# Reading a nanobody interface on a DUF3219 protein

The target, a DUF3219 domain-containing protein from Bacillaceae: MSEQVIINGYTIETESLNERKAPETNQLILELQFKVKHEDYHEVTTLLYKNDFTVEVPTRGIKCNANISNYSTSVTNLYEKDSVGTFKLELIEK

The starting binder, a 119-residue nanobody (VHH): QWQLVESGGGLVQAGGSLRLSCTASGFGFRIDNAGWYRQTAGNEREWVAFIDSRSRTDYADSVKGRFTISRDNAKNTVYLQMNSLKPEDTAVYYCAADLLYDGIANMYWGQGTPVTVSS

Backbone model:
């Protein structure tokens, strides 16, 4: 069963979703992994580069404002036809 | 040692132009996606422009029509051409990019390059 994370109105179906608290500040940290098809790469990367988010996780009752604290992808040519990228994203509550 | 290095900032009169450069260093690193941001004292860093690996672009409303992001993959460099500059464009400008190495891309930030637009 996947959980949804909604970032600025864009819905992500996660493969994994973990939450924790930043050790000194007690800020919420969300760690998520998800797949992105090549047709969605531009929309997703444009969204992430804005780096100013309203984040909702309905299954957990979470709604917060956040920035990216860590971000990586595992596919080198995300714009090749039929490619699927794995995005690993860490968000930290403002 | 910075993996991304910005250059081209400086002092310019209102109505003038500047071109910023952001170059990825390090053998084997390649820019995938990139963006430009700016920050004034006491404020959060504001997104300005984005370019993907296929050179598709997006811009903040405040700079549309005045700023152009572009890239030169042979030089591993992203540019921000800033035209019709206004005093409110005064900020430290930062580049961020996904740097691809050995099949994995991670986001890196540059050190920043200050831009001052005098009235």
């Amino acid at each position: 069963m996947s959980e949804q994370v909604i970032i600025n109105g864009y819905t992500i179906e996660t493969e994994s979703l973990n939450e924790r608290k930043a050790p000194e500040t007690n800020q919420l940290i969300l760690e998520l992994q998800f797949k992105v098809k090549h047709e969605d790469y531009h929309e997703v990367t444009t969204l992430l580069y804005k780096n100013d988010f309203t984040v909702e996780v309905p299954t957990r009752g979470i709604k917060c404002n956040a920035n990216i604290s860590n971000y990586s992808t595992s596919v080198t040519n995300l714009y090749e036809k039929d490619s699927v990228g794995t995005f690993k994203l860490e968000l930290i509550e403002k | 040692q910075w993996q991304l290095v910005e250059s081209g900032g400086g002092l310019v009169q209102a109505g003038g132009s500047l071109r910023l450069s952001c170059t990825a260093s390090g053998f084997g690193f390649r820019i995938d996606n990139a963006g430009w941001y700016r920050q004034t004292a006491g404020n959060e860093r504001e997104w300005v422009a984005f370019i993907d690996s296929r050179s598709r672009t997006d811009y903040a409303d405040s700079v549309k029509g005045r700023f152009t992001i572009s890239r030169d993959n042979a030089k591993n460099t992203v540019y921000l051409q800033m035209n019709s500059l206004k005093p409110e464009d005064t900020a430290v400008y930062y580049c961020a990019a996904d740097l691809l190495y050995d099949g994995i891309a991670n986001m890196y930030w540059g050190q920043g390059t200050p831009v001052t637009v005098s009235s």

The site has a helical part, with target H38, Y41, H42, T45, T46, Y49 and K50, and a strand part, with target I68 and Y71 to S74, which runs into a loop carrying V75, T76 and L78. Numbering is sequential along each chain and follows no antibody scheme.

At the start, the binder's CDR2 lies against the helix, and CDR3 reaches the strand. Target Y49 sits among binder N33, Y37, F50, D98 and M107. From the framework, W47 rests on target K50 and E44 forms a salt bridge with target K94.

All structures and binding effects here are model predictions, so experiments could show something different. Each mutant is built on and compared with the best design so far, called the template.

## The helix face and the residues around target Y49

F50Q/D58E/A96W is predicted to be strongly deleterious. In the template, F50 in CDR2 spreads its ring over target H42, T45, T46 and Y49, while D58 touches target T46 and A96 in CDR3 only grazes Y49. The mutant cannot be placed reliably on the target, so there are no new contacts to read. Replacing a central ring with a polar amide could be responsible, as could forcing tryptophan into an alanine's space, but the changes cannot be judged separately.

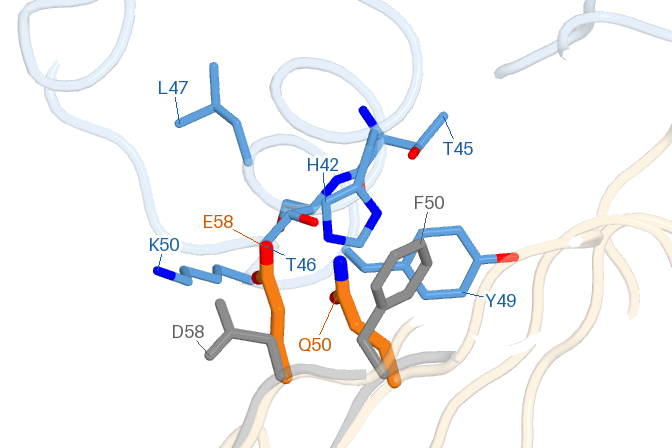
F50Q and D58E laid onto the template's pose near target H42, T45, T46, Y49 and K50, with old side chains gray, new ones orange and target residues blue. Throughout, dashed lines are the polar contacts of just the one model drawn; the text follows the consensus of the predictions, so the two can differ.

F50L/D98E ranks worse than the template, which is still the starting design. Leucine keeps the contacts with target T45, T46 and Y49 but no longer reaches H42. In CDR3, E98 retains side-chain hydrogen bonds to target Y49 and Y71 but loses the backbone hydrogen bond to Y49. Binder D32 and N33 pick up hydrogen bonds to target Y41, which apparently do not make up for the losses.

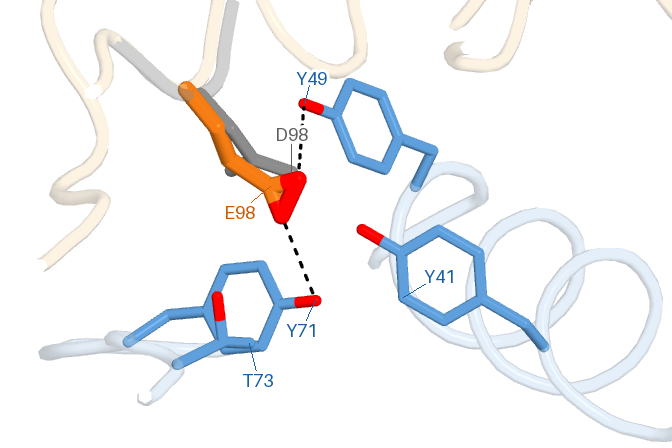
D98E beside target Y41, Y49, Y71 and T73.

With D32T/A34R/T57S, predicted affinity falls sharply. All three original residues are marginal to the interface: D32 and A34 in CDR1 brush target L78 and Y49, respectively, and T57 in CDR2 brushes H42. No dependable complex emerges for the mutant. One possibility is that a long, charged arginine cannot fit where A34 sits, though the contacts do not establish this.

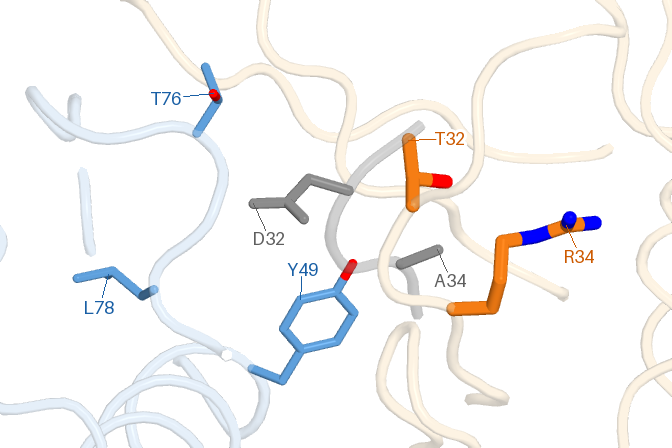
D32T and A34R with target Y49, T76 and L78.

A34I/F50M scores far below the template. Binder position 34, at the fringe of target Y49, gains a branched side chain, and the flat ring on the helix becomes a flexible chain. The binding arrangement is left uncertain. Since both replacements are hydrophobic, shape seems to matter at one or both positions.

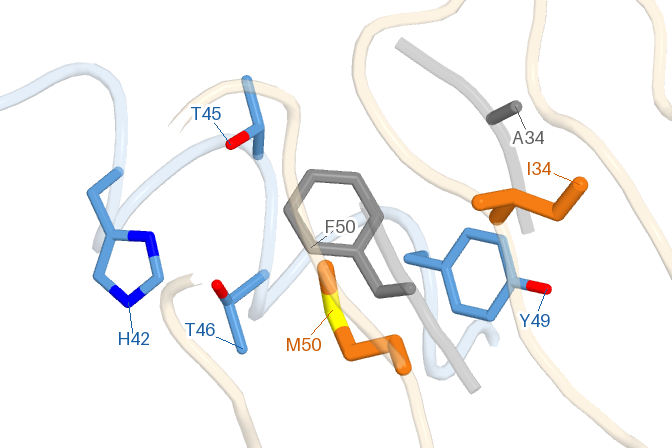
A34I and F50M near target H42, T45, T46 and Y49.

D58E on its own is predicted to be beneficial and becomes the template. Aspartate touches only target T46, whereas glutamate keeps that contact and also lies against H42 and hydrogen-bonds to it. The charge is unchanged, so the gain probably comes from the reach of an extra methylene group. This also points to F50Q, A96W or their combination as the trouble in the first mutant.

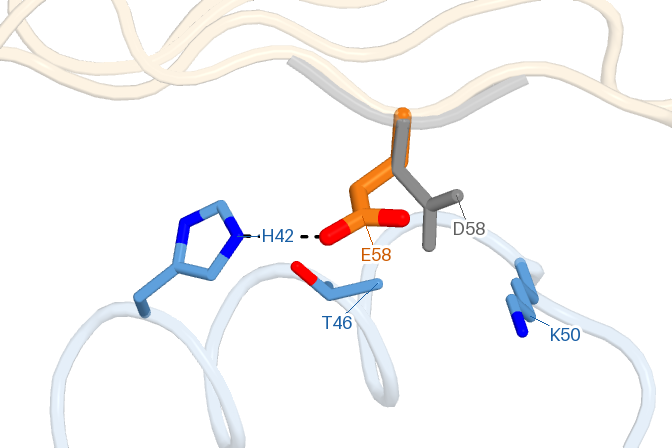
D58E alongside target H42, T46 and K50.

D32S/F50R ranks far worse than the new template. Binder D32 has no consistent partner at this stage, while F50 still covers target H42, T45, T46 and Y49. The mutant has no trustworthy bound structure. F50R is the likelier culprit, since it would bury a positive charge on a patch with no acidic residue to balance it.

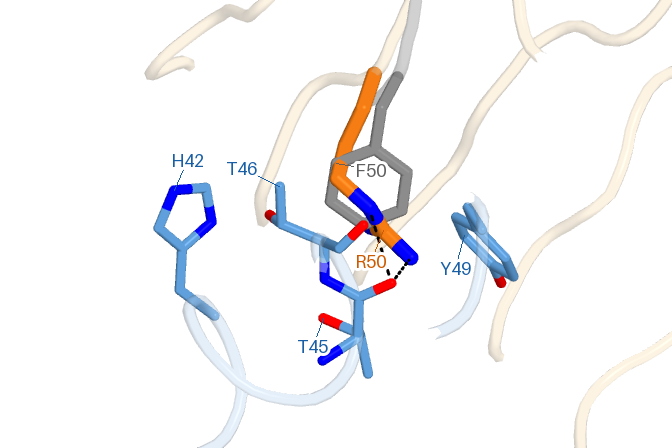
F50R facing target H42, T45, T46 and Y49.

For F50Y/D98T/M107F, predicted affinity rises, and all three changes carry forward. Y50 preserves the ring's contacts along the helix and adds a hydrogen bond to target T45. T98 gives up the hydrogen bond to target Y71 and the packing against Y49, but still hydrogen-bonds to Y49 and touches Y71. F107 keeps methionine's contacts with both tyrosines, including backbone pairing with Y71, and extends to target I68. Elsewhere, binder E58 stops packing against target H42. The added hydroxyl and the broader aromatic surface plausibly outweigh the losses, although no single change can take the credit.

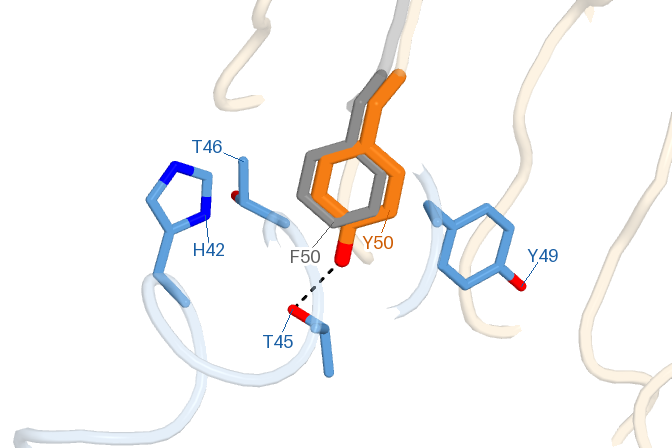
F50Y against target H42, T45, T46 and Y49.

## The target strand and the adjoining helix

R54W/L100Y/G103M scores below the template. In CDR2, position 54 trades contact with target Y79 for H38, Y41 and L78. In CDR3, Y100 reaches target V75, where leucine had no stable contact. M103 pairs its backbone with V75 and leans on T76, whereas glycine only skimmed this stretch. Binder N33 also gains packing on target Y41, and E44 loses its packing on target K94. These mostly added contacts do not explain the decline, a reminder that touching more of the target need not improve a design.

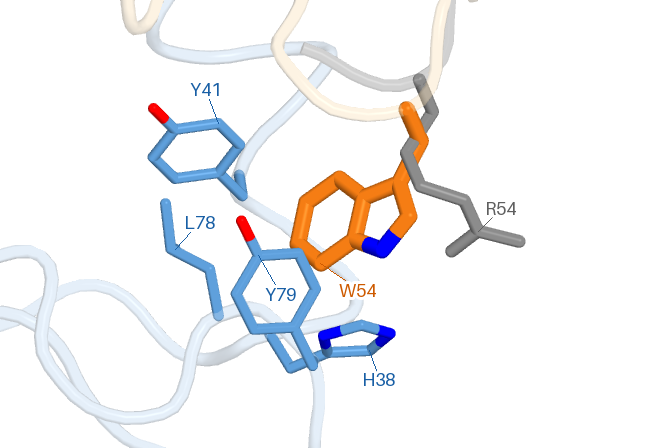
R54W among target H38, Y41, L78 and Y79.

A105L is predicted to be strongly deleterious. Binder A105 in CDR3 makes a backbone-to-backbone hydrogen bond with target T73, and leucine keeps it while adding side-chain contact with the same residue. Nothing in those contacts accounts for so large a drop. Because the change stands alone, however, the penalty belongs to leucine, perhaps because its bulk strains the close approach of CDR3 to the strand.

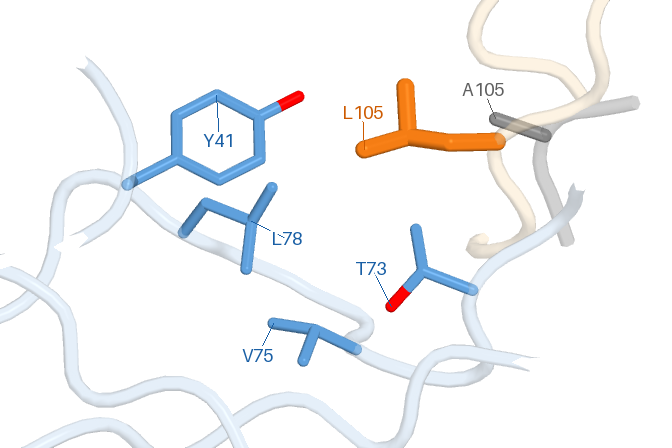
A105L with target Y41, T73, V75 and L78.

Y50S/I104Q ranks far worse than the template. Serine removes the ring that covers target H42, T45, T46 and Y49, and it is probably too short to reproduce tyrosine's hydrogen bond to T45. Binder I104 has only glancing contact with target S72 and T73. With no reliable placement for the mutant, the loss of Y50 is the natural suspect, though an effect of I104Q cannot be excluded.

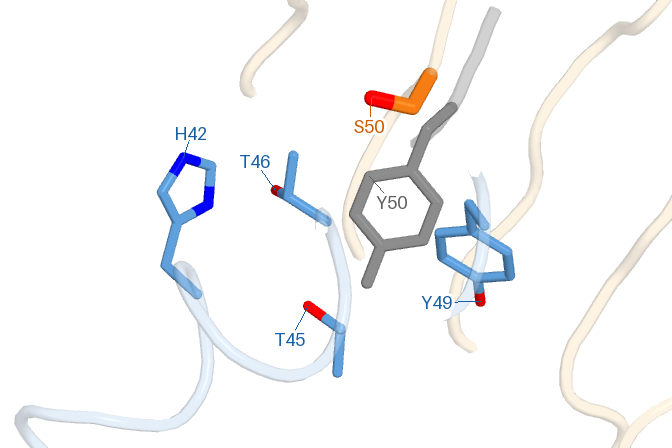
Y50S opposite target H42, T45, T46 and Y49.

## CDR1 and CDR2 around target Y41

D32F/N33D scores above the template and replaces it. Binder D32, which by now hydrogen-bonds to target Y41, gives way to a ring that lies against Y41 and V75. D33 keeps asparagine's hydrogen bond to Y41 and its packing and backbone hydrogen bond with Y49, and now packs against Y41 too. A reasonable reading is that position 32 can supply hydrophobic surface while position 33 continues to satisfy the tyrosine hydroxyl. Their individual contributions are unresolved.

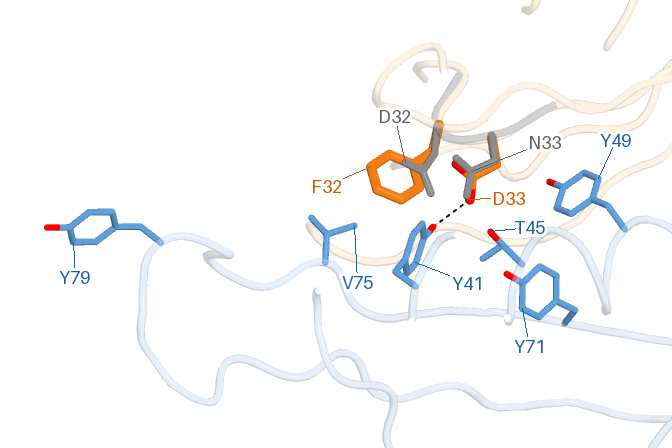
D32F and N33D amid target Y41, T45, Y49, Y71, V75 and Y79.

With S53H/R54E, predicted affinity falls. Binder S53 has no regular partner, and histidine there reaches target Y41. Position 54 stays at the edge of target H38 despite the charge reversal. The losses appear elsewhere, as binder F32, E44 and L100 cease to pack against target Y41, K94 and V75, respectively. That pattern suggests a small shift across the interface, which either change could cause.

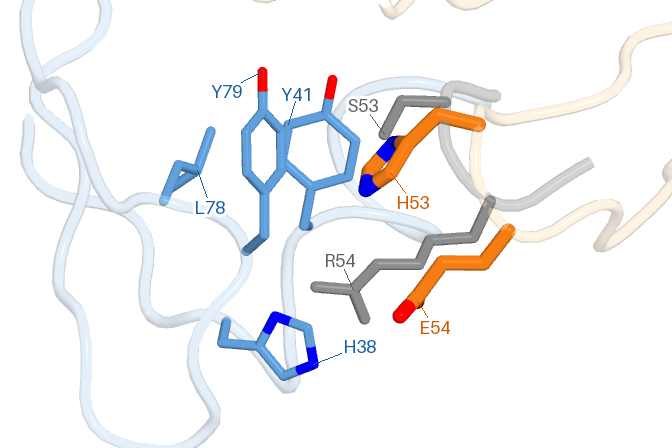
S53H and R54E near target H38, Y41, L78 and Y79.

D33H/R56Q/N106M is predicted to be deleterious by a wide margin. H33 holds on to target Y49 and touches T45, but loses both the hydrogen bond and the packing with Y41. Binder F32 also comes away from Y41, and E44 loses packing on target K94. Q56 contacts target H42 as arginine did, and M106 makes fuller contact with target S72 than asparagine did. Disruption around Y41 is the most visible explanation, although D33H is not tested alone.

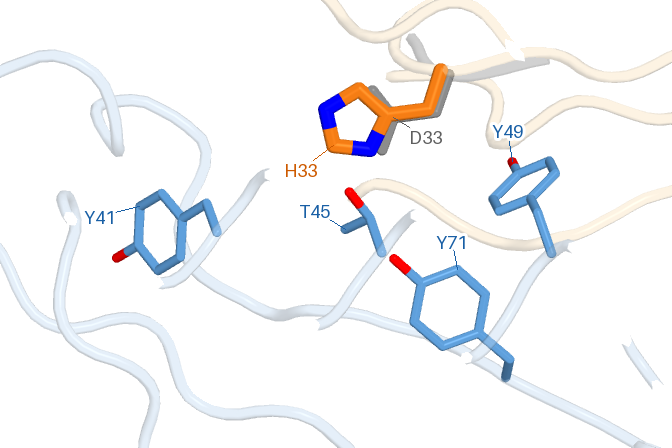
D33H beside target Y41, T45, Y49 and Y71.

## Contacts along the helix and strand

E58Y/F107L scores far below the template. One change removes the carboxylate that hydrogen-bonds to target H42 beside T46. The other removes the ring lying against target Y49, I68 and Y71. The resulting complex is too uncertain to interpret. Tyrosine may be too bulky at 58, leucine may fill the space at 107 poorly, or both may apply.

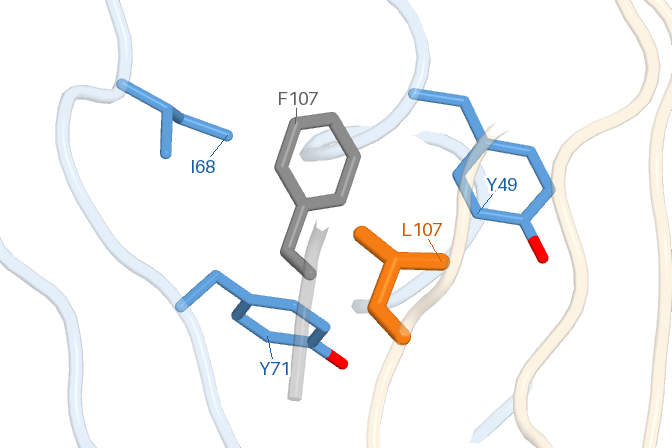
F107L next to target Y49, I68 and Y71.

F29Y/S53H ranks better, and both changes join the template. Position 29 in CDR1 has no lasting contact with the target as either residue, while H53 again settles against target Y41. Stacking a histidine near that tyrosine is a plausible source of the gain, but an indirect effect of Y29 on the loop remains possible. The comparison with S53H/R54E suggests that R54E was the liability there, without proving it.

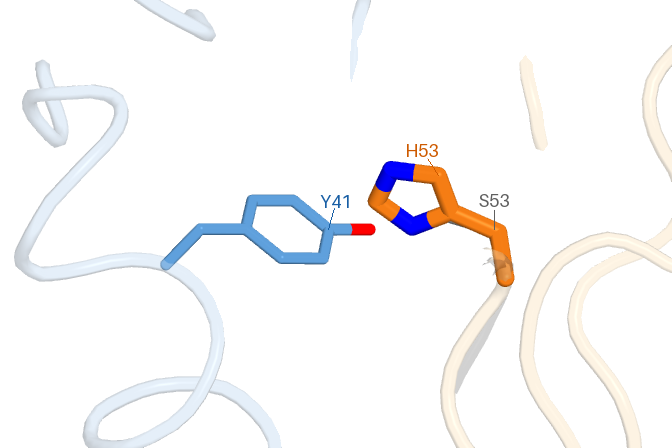
S53H with target Y41.

I104Y is predicted to be neutral, so the template keeps isoleucine. Both side chains rest on target S74, and the larger ring finds no additional partner. This CDR3 position seems to have room for extra bulk without benefiting from it.

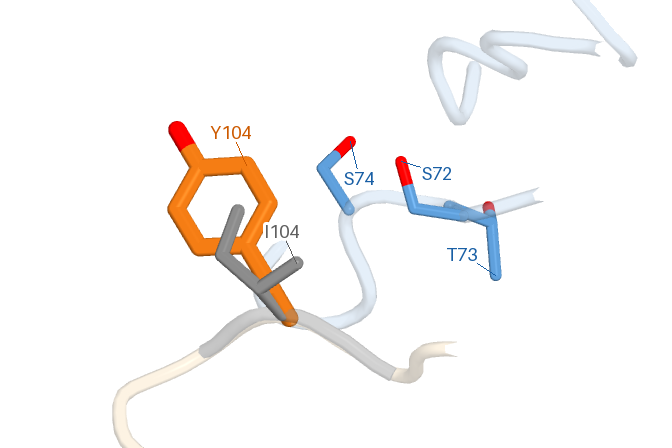
I104Y along target S72, T73 and S74.

## The whole interface

The best design overall carries F29Y/D32F/N33D/F50Y/S53H/D58E/D98T/M107F. It ranks far better than the starting nanobody, and its interface is modelled with confidence.

Its sequence: QWQLVESGGGLVQAGGSLRLSCTASGFGYRIFDAGWYRQTAGNEREWVAYIDHRSRTEYADSVKGRFTISRDNAKNTVYLQMNSLKPEDTAVYYCAATLLYDGIANFYWGQGTPVTVSS

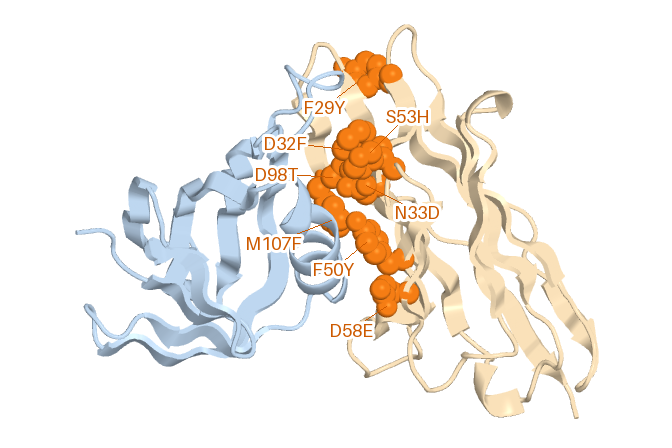
The final complex, with the target pale blue, the binder pale orange and side chains that differ from the start as orange spheres.

On the helix, the predictions favor an aromatic residue at binder position 50 spanning target H42, T45, T46 and Y49, with tyrosine also able to hydrogen-bond to T45. Glutamate is preferred to aspartate at 58, where it joins binder D52 and R56 around target H42. Target Y49 is enclosed by binder D33, Y37, Y50, T98 and F107, a mix of rings and short hydrogen-bonding side chains. Toward target Y41 and the V75/L78 loop, the favored combination is a hydrophobic ring at 32, a short hydrogen-bond acceptor at 33 and histidine at 53, the last accompanied by Y29.

Along the strand and loop, the modelled binder pairs the backbones of G103, A105 and F107 with target V75, T73 and Y71. Alanine is strongly preferred to leucine at 105, while 104 accepts isoleucine or tyrosine. The framework contacts from Y37, E44 and W47 persist, but no mutant tests them.

The predictions argue against bulk at 105 and, with less certainty because those changes come in groups, against nonaromatic residues at 50, larger residues at 34 or 96, histidine at 33, glutamate at 54 and the E58Y/F107L pair. They tend to favor changes that preserve the contacts around target Y41, H42 and Y49 while extending them with a well-placed ring or hydrogen bond.